The site on this DUF3757 domain-containing protein from Stenotrophomonas poses a problem of mixed chemistry: nonpolar side chains lie among charged and polar ones, on strands flanked by glycine-containing loops. A binder must cover this surface while compensating for the water it strips from polar groups. Here a script makes substitutions in a 116-residue nanobody, always starting from the running best. Every binding outcome rests on scoring a predicted structure, so neither structures nor outcomes are measured.

Target: MKYVHGLLLLCLSTGVAGTAAAQEEHCPSPGSIRALPHGLYLVDDPGSPRWLGIAQGGVGGAVTGFASGIVRPHADDETIGFLHGCSYHLQRGEILLKHEDGNDLVALKNLPAWERKKGLFGIVYHECTGPAQVCRFSR

Starting nanobody: EVQLVESGGGLVQAGGSLRLFCAASGFTIANYAVAWLRQAPGKRREWVALISTSGSGKYADSVKDRFTISRDNAKNTVSLQMNSLKPEDTAIYFCARVRHFDYDLWGQGTQVTVSS

Computed backbone of the complex, before any changes:
């Protein structure tokens, strides 16, 4: 039996697995981010939401790694909240990428990857510092 | 090296004025909100003022109408003008960079002492 036939069946099975999972997303991988002129950073992959960020001064440089995903809880159910964004290290500074389409209300997925934190003025937020691909959420 | 450095502290009589400066190096201060906080002897650090990226200032009630926070993005600085100083304003003053919902970079602080 050829590996290619088993792989094709597995790919079809994983393709059907998409029917079992709703719109689950993760923070974009650092490699998917394009640095554009004037400090613009863009993720524009087919089948995925677009992500945008702007580095003031236009001098951030290449993306060097993932920093964190950030969600602010909406209400009593802290697993539902507003996606603040996904942040990345640059050669000079950092950039926060946000969804372009403006629908930022999400449910956290892969909950063990998210750490509850308390910030300024007692603001509660969730942070995921693992690899971008484990910082998951759904709309 | 990414850092914040405060300056402009000193000794002043009650009713006097001081201007504090917060200089950023290694990053562009224009991209961040910046806060001033202070810590008096034996007390916890407390928030004093914050300036947004757009230049809007917010103040603790205890300093409202006496203190003014401003930014000079061309010089990569934030400043705190402190007028009508009281002995209760005596503290070490810190500037801090706001990243997301937290302070992620602090200066070493500058002492302000207001004599009665």
């Amino acid at each position: 039996m050829k590996y290619v036939h088993g792989l094709l069946l597995l790919c079809l099975s994983t393709g059907v697995a998409g029917t079992a999972a709703a719109q689950e997303e993760h923070c974009p991988s650092p490699g998917s981010i394009r640095a554009l002129p004037h400090g613009l950073y863009l993720v524009d992959d087919p089948g995925s939401p677009r992500w945008l960020g702007i580095a003031q001064g236009g001098v951030g440089g290449a993306v060097t790694g993932f920093a964190s995903g950030i969600v602010r809880p909406h209400a009593d159910d802290e697993t539902i909240g507003f996606l603040h964004g996904c942040s990345y290290h640059l050669q000079r500074g950092e950039i926060l990428l946000k969804h372009e389409d403006g629908n930022d209300l999400v449910a956290l997925k892969n909950l063990p990857a998210w750490e509850r934190k308390k910030g300024l003025f007692g603001i509660v937020y969730h942070e995921c510092t693992g690899p971008a691909q484990v910082c998951r959420f759904s709309r | 090296e990414v850092q914040l450095v405060e300056s402009g502290g000193g000794l002043v009589q009650a009713g006097g004025s001081l201007r504090l400066f917060c200089a950023a190096s290694g990053f562009t201060i224009a991209n961040y909100a910046v806060a001033w906080l202070r810590q008096a002897p034996g007390k916890r650090r407390e928030w004093v003022a914050l300036i947004s990226t757009s230049g809007s200032g917010k103040y603790a009630d205890s300093v409202k109408d006496r203190f003014t926070i401003s930014r000079d993005n061309a010089k990569n600085t934030v400043s705190l003008q402190m007028n009508s100083l009281k002995p209760e304003d005596t503290a070490i003053y810190f500037c801090a960079r706001v990243r997301h919902f937290d302070y992620d970079l602090w200066g070493q602080g500058t002492q302000v002492t207001v004599s009665s």

Numbering is sequential along each chain and follows no antibody scheme. Initially, binder residues 98 to 103 in CDR3 make most of the contacts. Binder Asn31 in CDR1 hydrogen-bonds to the backbone of target Gln56, and framework Trp47 rests on target Phe121.

Design 1 applies p.Arg99Phe to an arginine that forms a salt bridge with target Glu94 and a hydrogen bond with target Ser87. Scoring this substitution suggests poorer predicted binding, and the starting nanobody remains the running best. The variant cannot be placed reliably on the target, so the loss of those polar bonds is only a possible explanation.

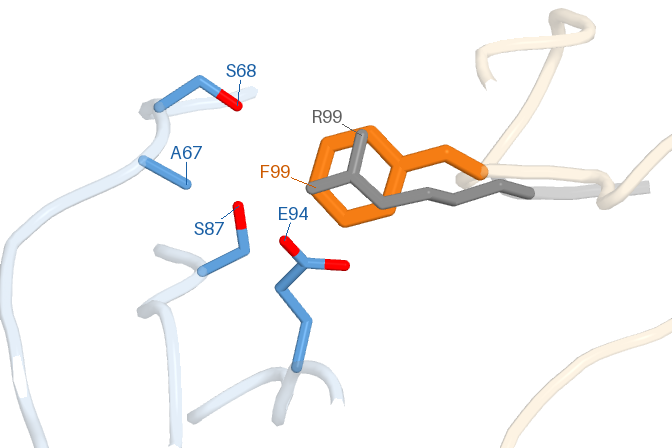
Binder p.Arg99Phe (old side chain gray, new orange) is shown with target Ser87 and Glu94 (blue). Dashes in these pictures mark polar contacts in a single prediction; the discussion ignores those that don't recur across predictions.

Design 2 combines p.Arg99Phe + p.Asp102Met, replacing the same arginine and an aspartate hydrogen-bonded to target Tyr125. Given both, the binder is expected to bind far better, and this becomes the running best. The pose shifts: Phe99 lies against target Glu94, Ile95 and Leu96, and Met102 against target Ile70 and Tyr125. Binder Arg97 now pairs with target Glu94 and binder Leu50 reaches target Leu120, although binder Arg44 nears the likewise positive target Lys118. Binder Asn31 and Val98 lose their contacts. Since Phe99 alone fares worse, Met102 makes the difference, by itself or in concert with it, perhaps by presenting nonpolar surface to target Ile70.

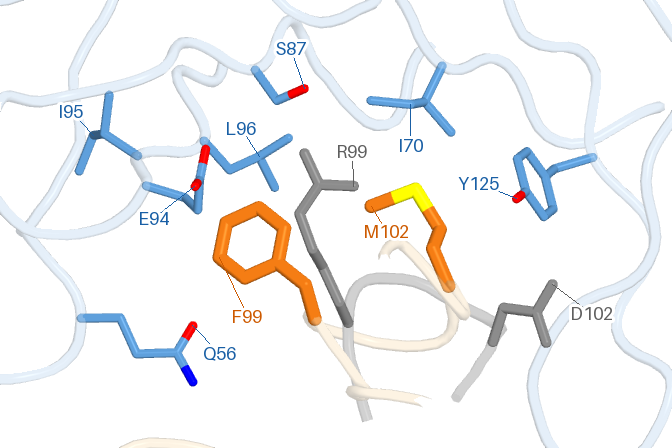
Binder p.Arg99Phe + p.Asp102Met is shown with target Ile70, Glu94, Ile95, Leu96 and Tyr125.

Design 3 introduces p.Phe99Lys + p.Phe101Ser. Binder Phe99 covers target residues 94 to 96, while binder Phe101 sits among target Ile70, Arg72, His84, Ile123 and Tyr125 and shares a backbone hydrogen bond with target Leu120. Judged against the running best, the variant's predicted hold is far looser, and it is dropped. No dependable pose emerges. Losing two rings probably removes much packing, but their shares cannot be separated.

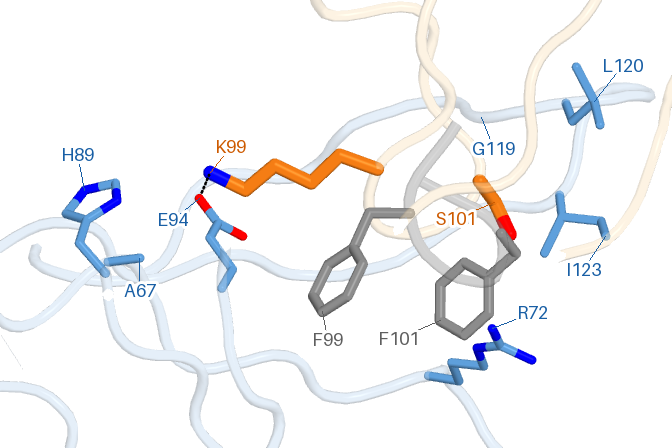
Binder p.Phe99Lys + p.Phe101Ser appears with target Arg72, Glu94, Leu120 and Ile123.

Design 4 makes p.Tyr32Trp in CDR1, where the tyrosine only grazes target Gly93 and Glu94. Computed binding after the substitution is stronger, and Trp32 is carried forward. It contacts target Gln56, Gly57 and Glu94, suggesting that the larger indole better spans the gap between loop and strand. The gain comes despite binder Asp104 moving near target Glu94, another negative charge.

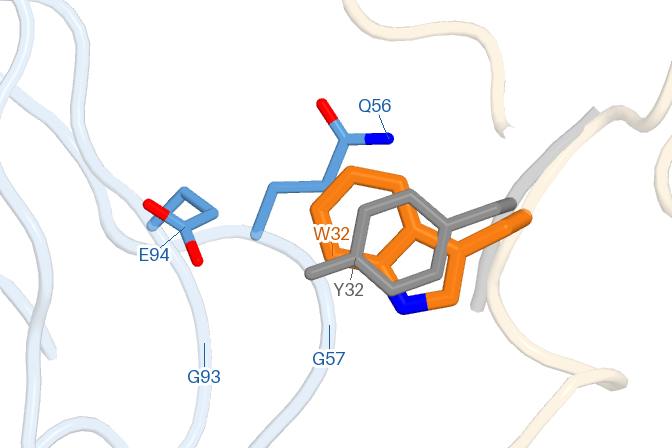
Binder p.Tyr32Trp is shown with target Gln56, Gly57, Gly93 and Glu94.

Design 5 carries p.Phe99Ile + p.Phe101Arg. Binder Phe99 now also touches target Gln56, and binder Phe101 has the same partners as before. Following these substitutions, the target is predicted to be bound far worse than by the running best, so both phenylalanines stay. The new contacts are uncertain. Isoleucine may cover too little surface, or arginine may be repelled by target Arg72.

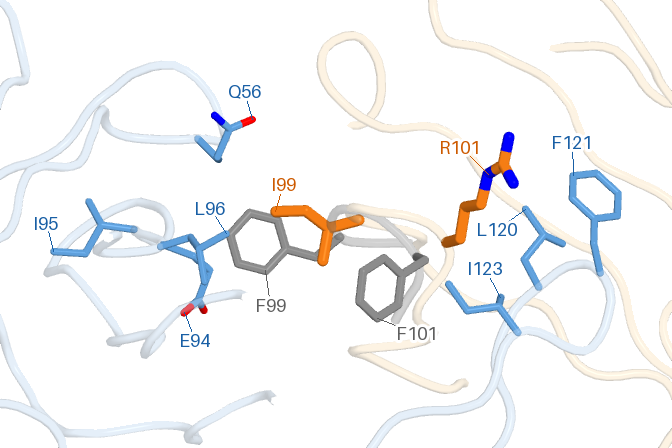
Binder p.Phe99Ile + p.Phe101Arg appears with target Gln56, Glu94, Leu96, Leu120 and Ile123.

Design 6 applies p.Tyr103Ser to a ring resting on target Gly119 and Leu120. The expected effect is much weaker binding, and the serine is rejected. Modelling yields no trustworthy placement. A flat ring can lie close against glycine and cover a neighbouring leucine, which serine is presumably too small and polar to do.

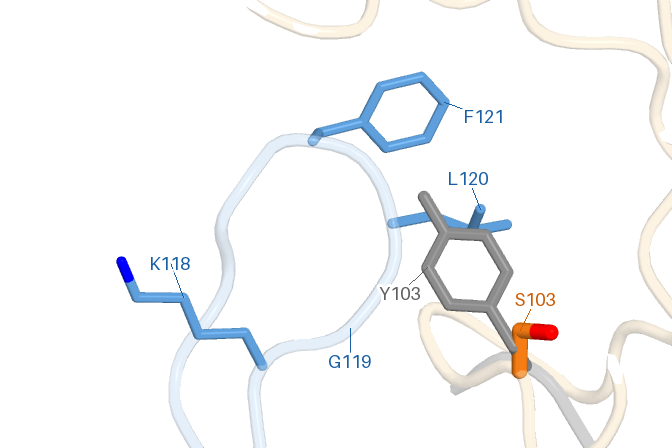
Binder p.Tyr103Ser is shown with target Lys118, Gly119, Leu120 and Phe121.

Design 7 introduces p.His100Ser, replacing a histidine that at this stage leans on target Leu96. Scoring suggests better predicted binding, and Ser100 joins the running best. The serine hydrogen-bonds to target His84, and this polar pairing plausibly offers more than the bulkier imidazole's contact with leucine.

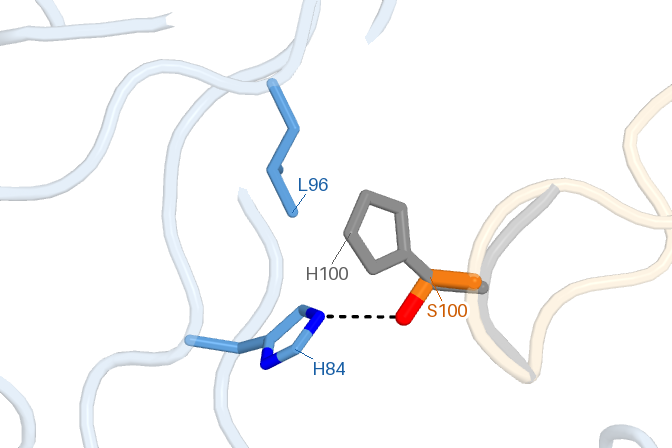
Binder p.His100Ser appears with target His84 and Leu96.

Design 8 makes p.Trp32Thr, removing the indole that meets target Gln56, Gly57 and Glu94. Given threonine, the binder is expected to bind far worse, so tryptophan is retained. Thr32 has no consistent partner, and binder Phe99 loses target Gln56. The short side chain apparently cannot reach the target loop.

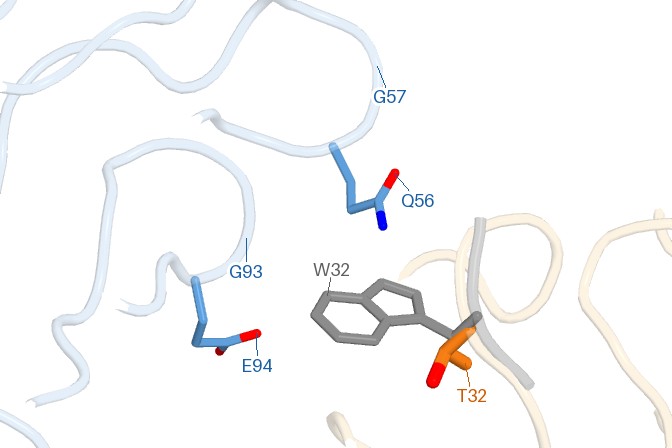
Binder p.Trp32Thr is shown with target Gln56, Gly57 and Glu94.

Design 9 uses p.Tyr103Phe to remove the hydroxyl from the ring over target Gly119 and Leu120. Against the running best, this variant's modelled hold is looser, and tyrosine stays. Phe103 touches the same residues, so the contacts do not explain the hydroxyl's apparent value.

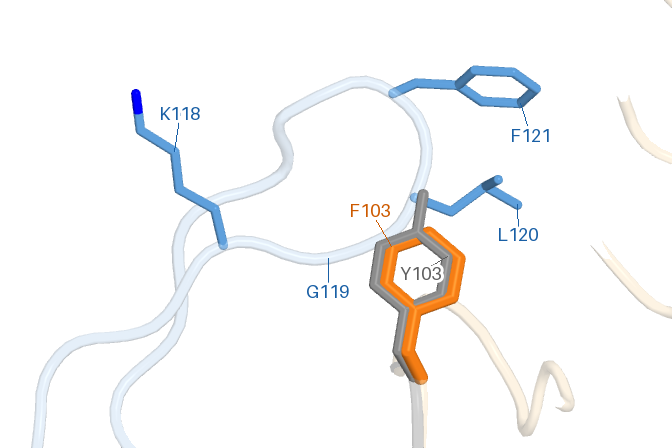
Binder p.Tyr103Phe appears with target Gly119 and Leu120.

Design 10, p.Trp32Tyr, restores the original residue where tryptophan covers target Gln56, Gly57 and Glu94. Predicted binding after the reversion is weaker, and it is not kept. Tyrosine now reaches the same partners, so the difference may lie in how fully each ring covers them. Retaining a ring would also explain why the loss is smaller than with threonine.

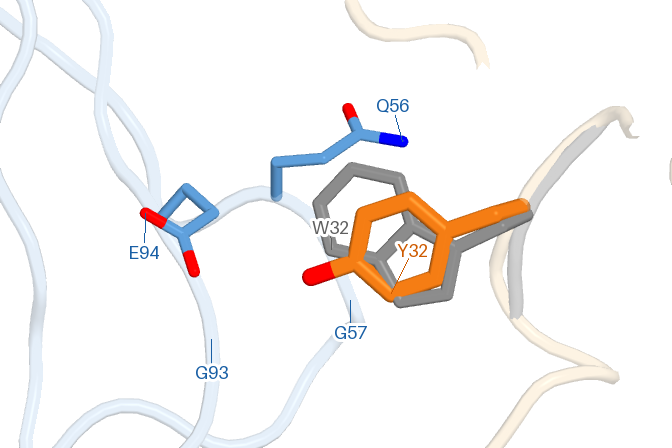
Binder p.Trp32Tyr is shown with target Gln56, Gly57 and Glu94.

Design 11 applies p.Ser100Gly to the serine bonded to target His84. Following this substitution, the target is expected to be bound worse than by the running best, which stands. Gly100 merely brushes target Leu120. Serine thus outperforms both a larger and a smaller residue, consistent with a useful hydrogen bond that neither makes.

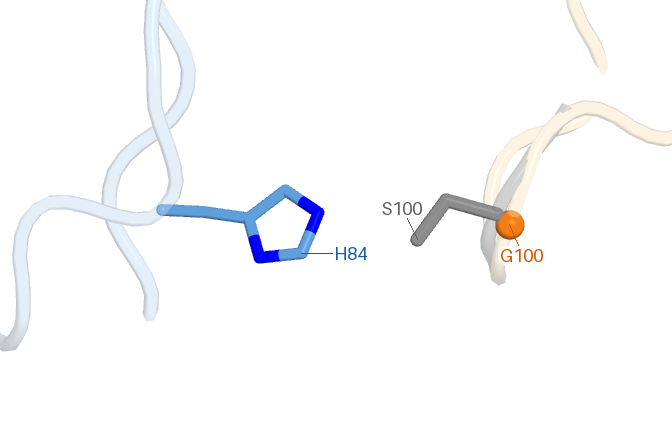
Binder p.Ser100Gly appears with target His84.

Design 12 makes p.Leu50Ser in CDR2, where the leucine meets target Leu120. The computed effect is binding of about the same strength, and the running best keeps leucine. Ser50 only skims target Leu120 and Phe121. Binder Val98 regains target Leu120, perhaps compensating, while binder Asn31 loses a hydrogen bond it has by now formed with the backbone of target Gly57.

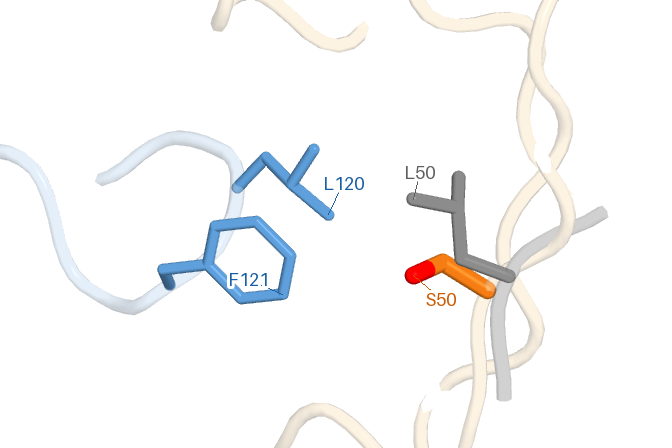
Binder p.Leu50Ser is shown with target Leu120 and Phe121.

Design 13 combines p.Arg97Gly + p.Tyr103Ala, removing the salt bridge to target Glu94 and the ring on target Gly119 and Leu120. Scoring the pair suggests far poorer predicted binding, and neither is adopted. The binder's position is unresolved. Since serine at position 103 is already very costly alone, this result does not establish what Arg97 contributes.

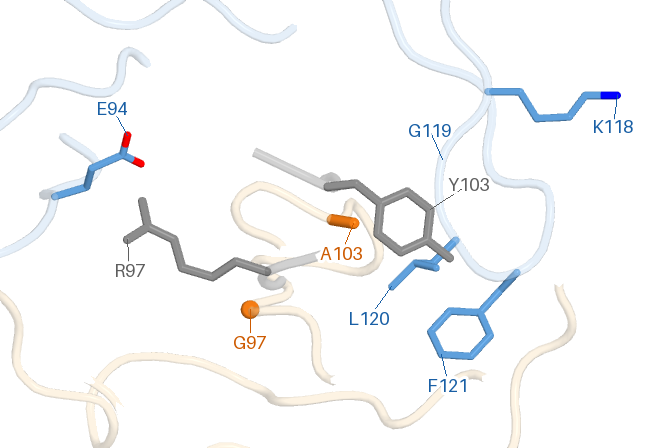
Binder p.Arg97Gly + p.Tyr103Ala appears with target Glu94, Gly119 and Leu120.

Design 14 introduces p.Trp32Ser at the contact with target Gln56, Gly57 and Glu94. If given serine here, the binder is predicted to bind far worse, so Trp32 remains. Ser32 makes no lasting contact, binder Asn31 leaves target Gly57, and binder Phe99 leaves target Gln56. The ring therefore seems to support nearby contacts as well as its own.

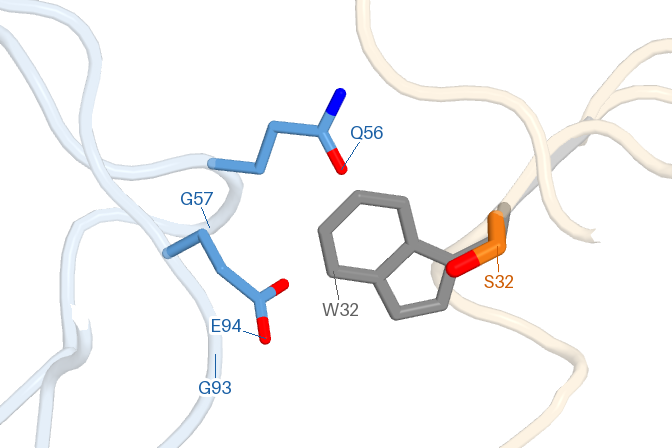
Binder p.Trp32Ser is shown with target Gln56, Gly57 and Glu94.

Design 15 applies p.Leu50Asp to the leucine beside target Leu120. Judged against the running best, its computed hold is far looser, and it is discarded. Asp50 still touches target Leu120, but binder Trp47 loses target Phe121. Because neutral serine is tolerated, the likely cost is a charge placed against a nonpolar patch.

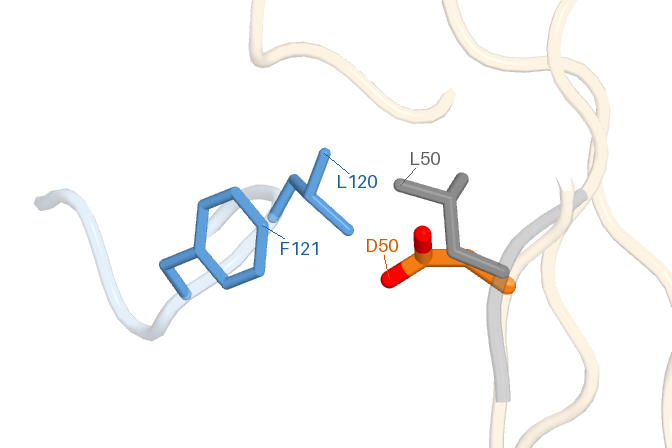
Binder p.Leu50Asp appears with target Leu120 and Phe121.

Design 16 carries p.Phe101Val + p.Tyr103Ile, replacing the ring among target Ile70, Arg72, His84, Ile123 and Tyr125 and the ring on target Gly119 and Leu120. Predicted binding after the pair is far weaker, leaving the running best unchanged. No reliable arrangement is found. Nonpolar character alone appears insufficient at one or both positions.

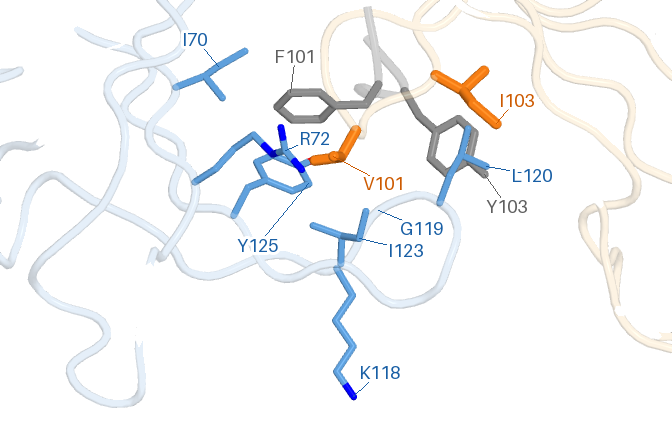
Binder p.Phe101Val + p.Tyr103Ile is shown with target Ile70, Arg72, Gly119, Leu120, Ile123 and Tyr125.

The best design overall is design 7, carrying p.Tyr32Trp + p.Arg99Phe + p.His100Ser + p.Asp102Met. It is predicted to bind far better than the starting nanobody, and its interface is modelled with confidence.

Final nanobody: EVQLVESGGGLVQAGGSLRLFCAASGFTIANWAVAWLRQAPGKRREWVALISTSGSGKYADSVKDRFTISRDNAKNTVSLQMNSLKPEDTAIYFCARVFSFMYDLWGQGTQVTVSS

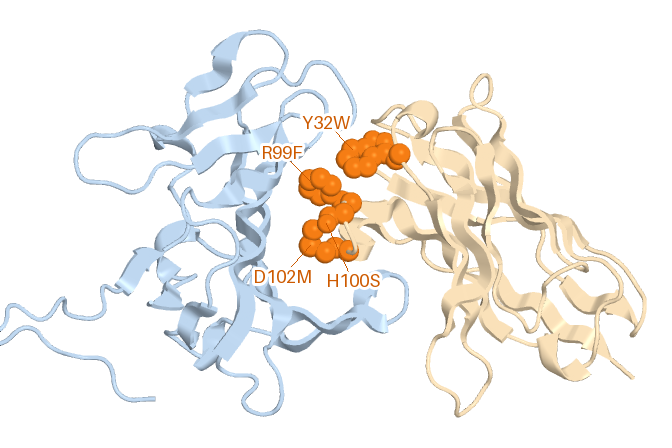
The final complex shows the target in pale blue and the binder in pale orange, with side chains that differ from the start as orange spheres.

For this target, the predictions favor an aromatic-rich CDR3 supported by a large ring in CDR1. Binder position 32 does best with tryptophan against target Gln56, Gly57 and Glu94, and binder position 103 with tyrosine over target Gly119 and Leu120. Binder Phe101 appears central, although it is only ever replaced alongside another residue. Binder Phe99 is favored in company with Met102, the pair covering target residues 94 to 96, Ile70 and Tyr125. Among polar contacts, serine is preferred at binder position 100, facing target His84, while the salt bridge from binder Arg97 to target Glu94 is untested in isolation.

The predictions disfavor small side chains at binder positions 32 and 103, and even similar rings there fall short. They also disfavor replacing CDR3 aromatics in pairs. Binder position 50 accepts leucine or serine, but aspartate, which sets a charge against target Leu120, is best avoided.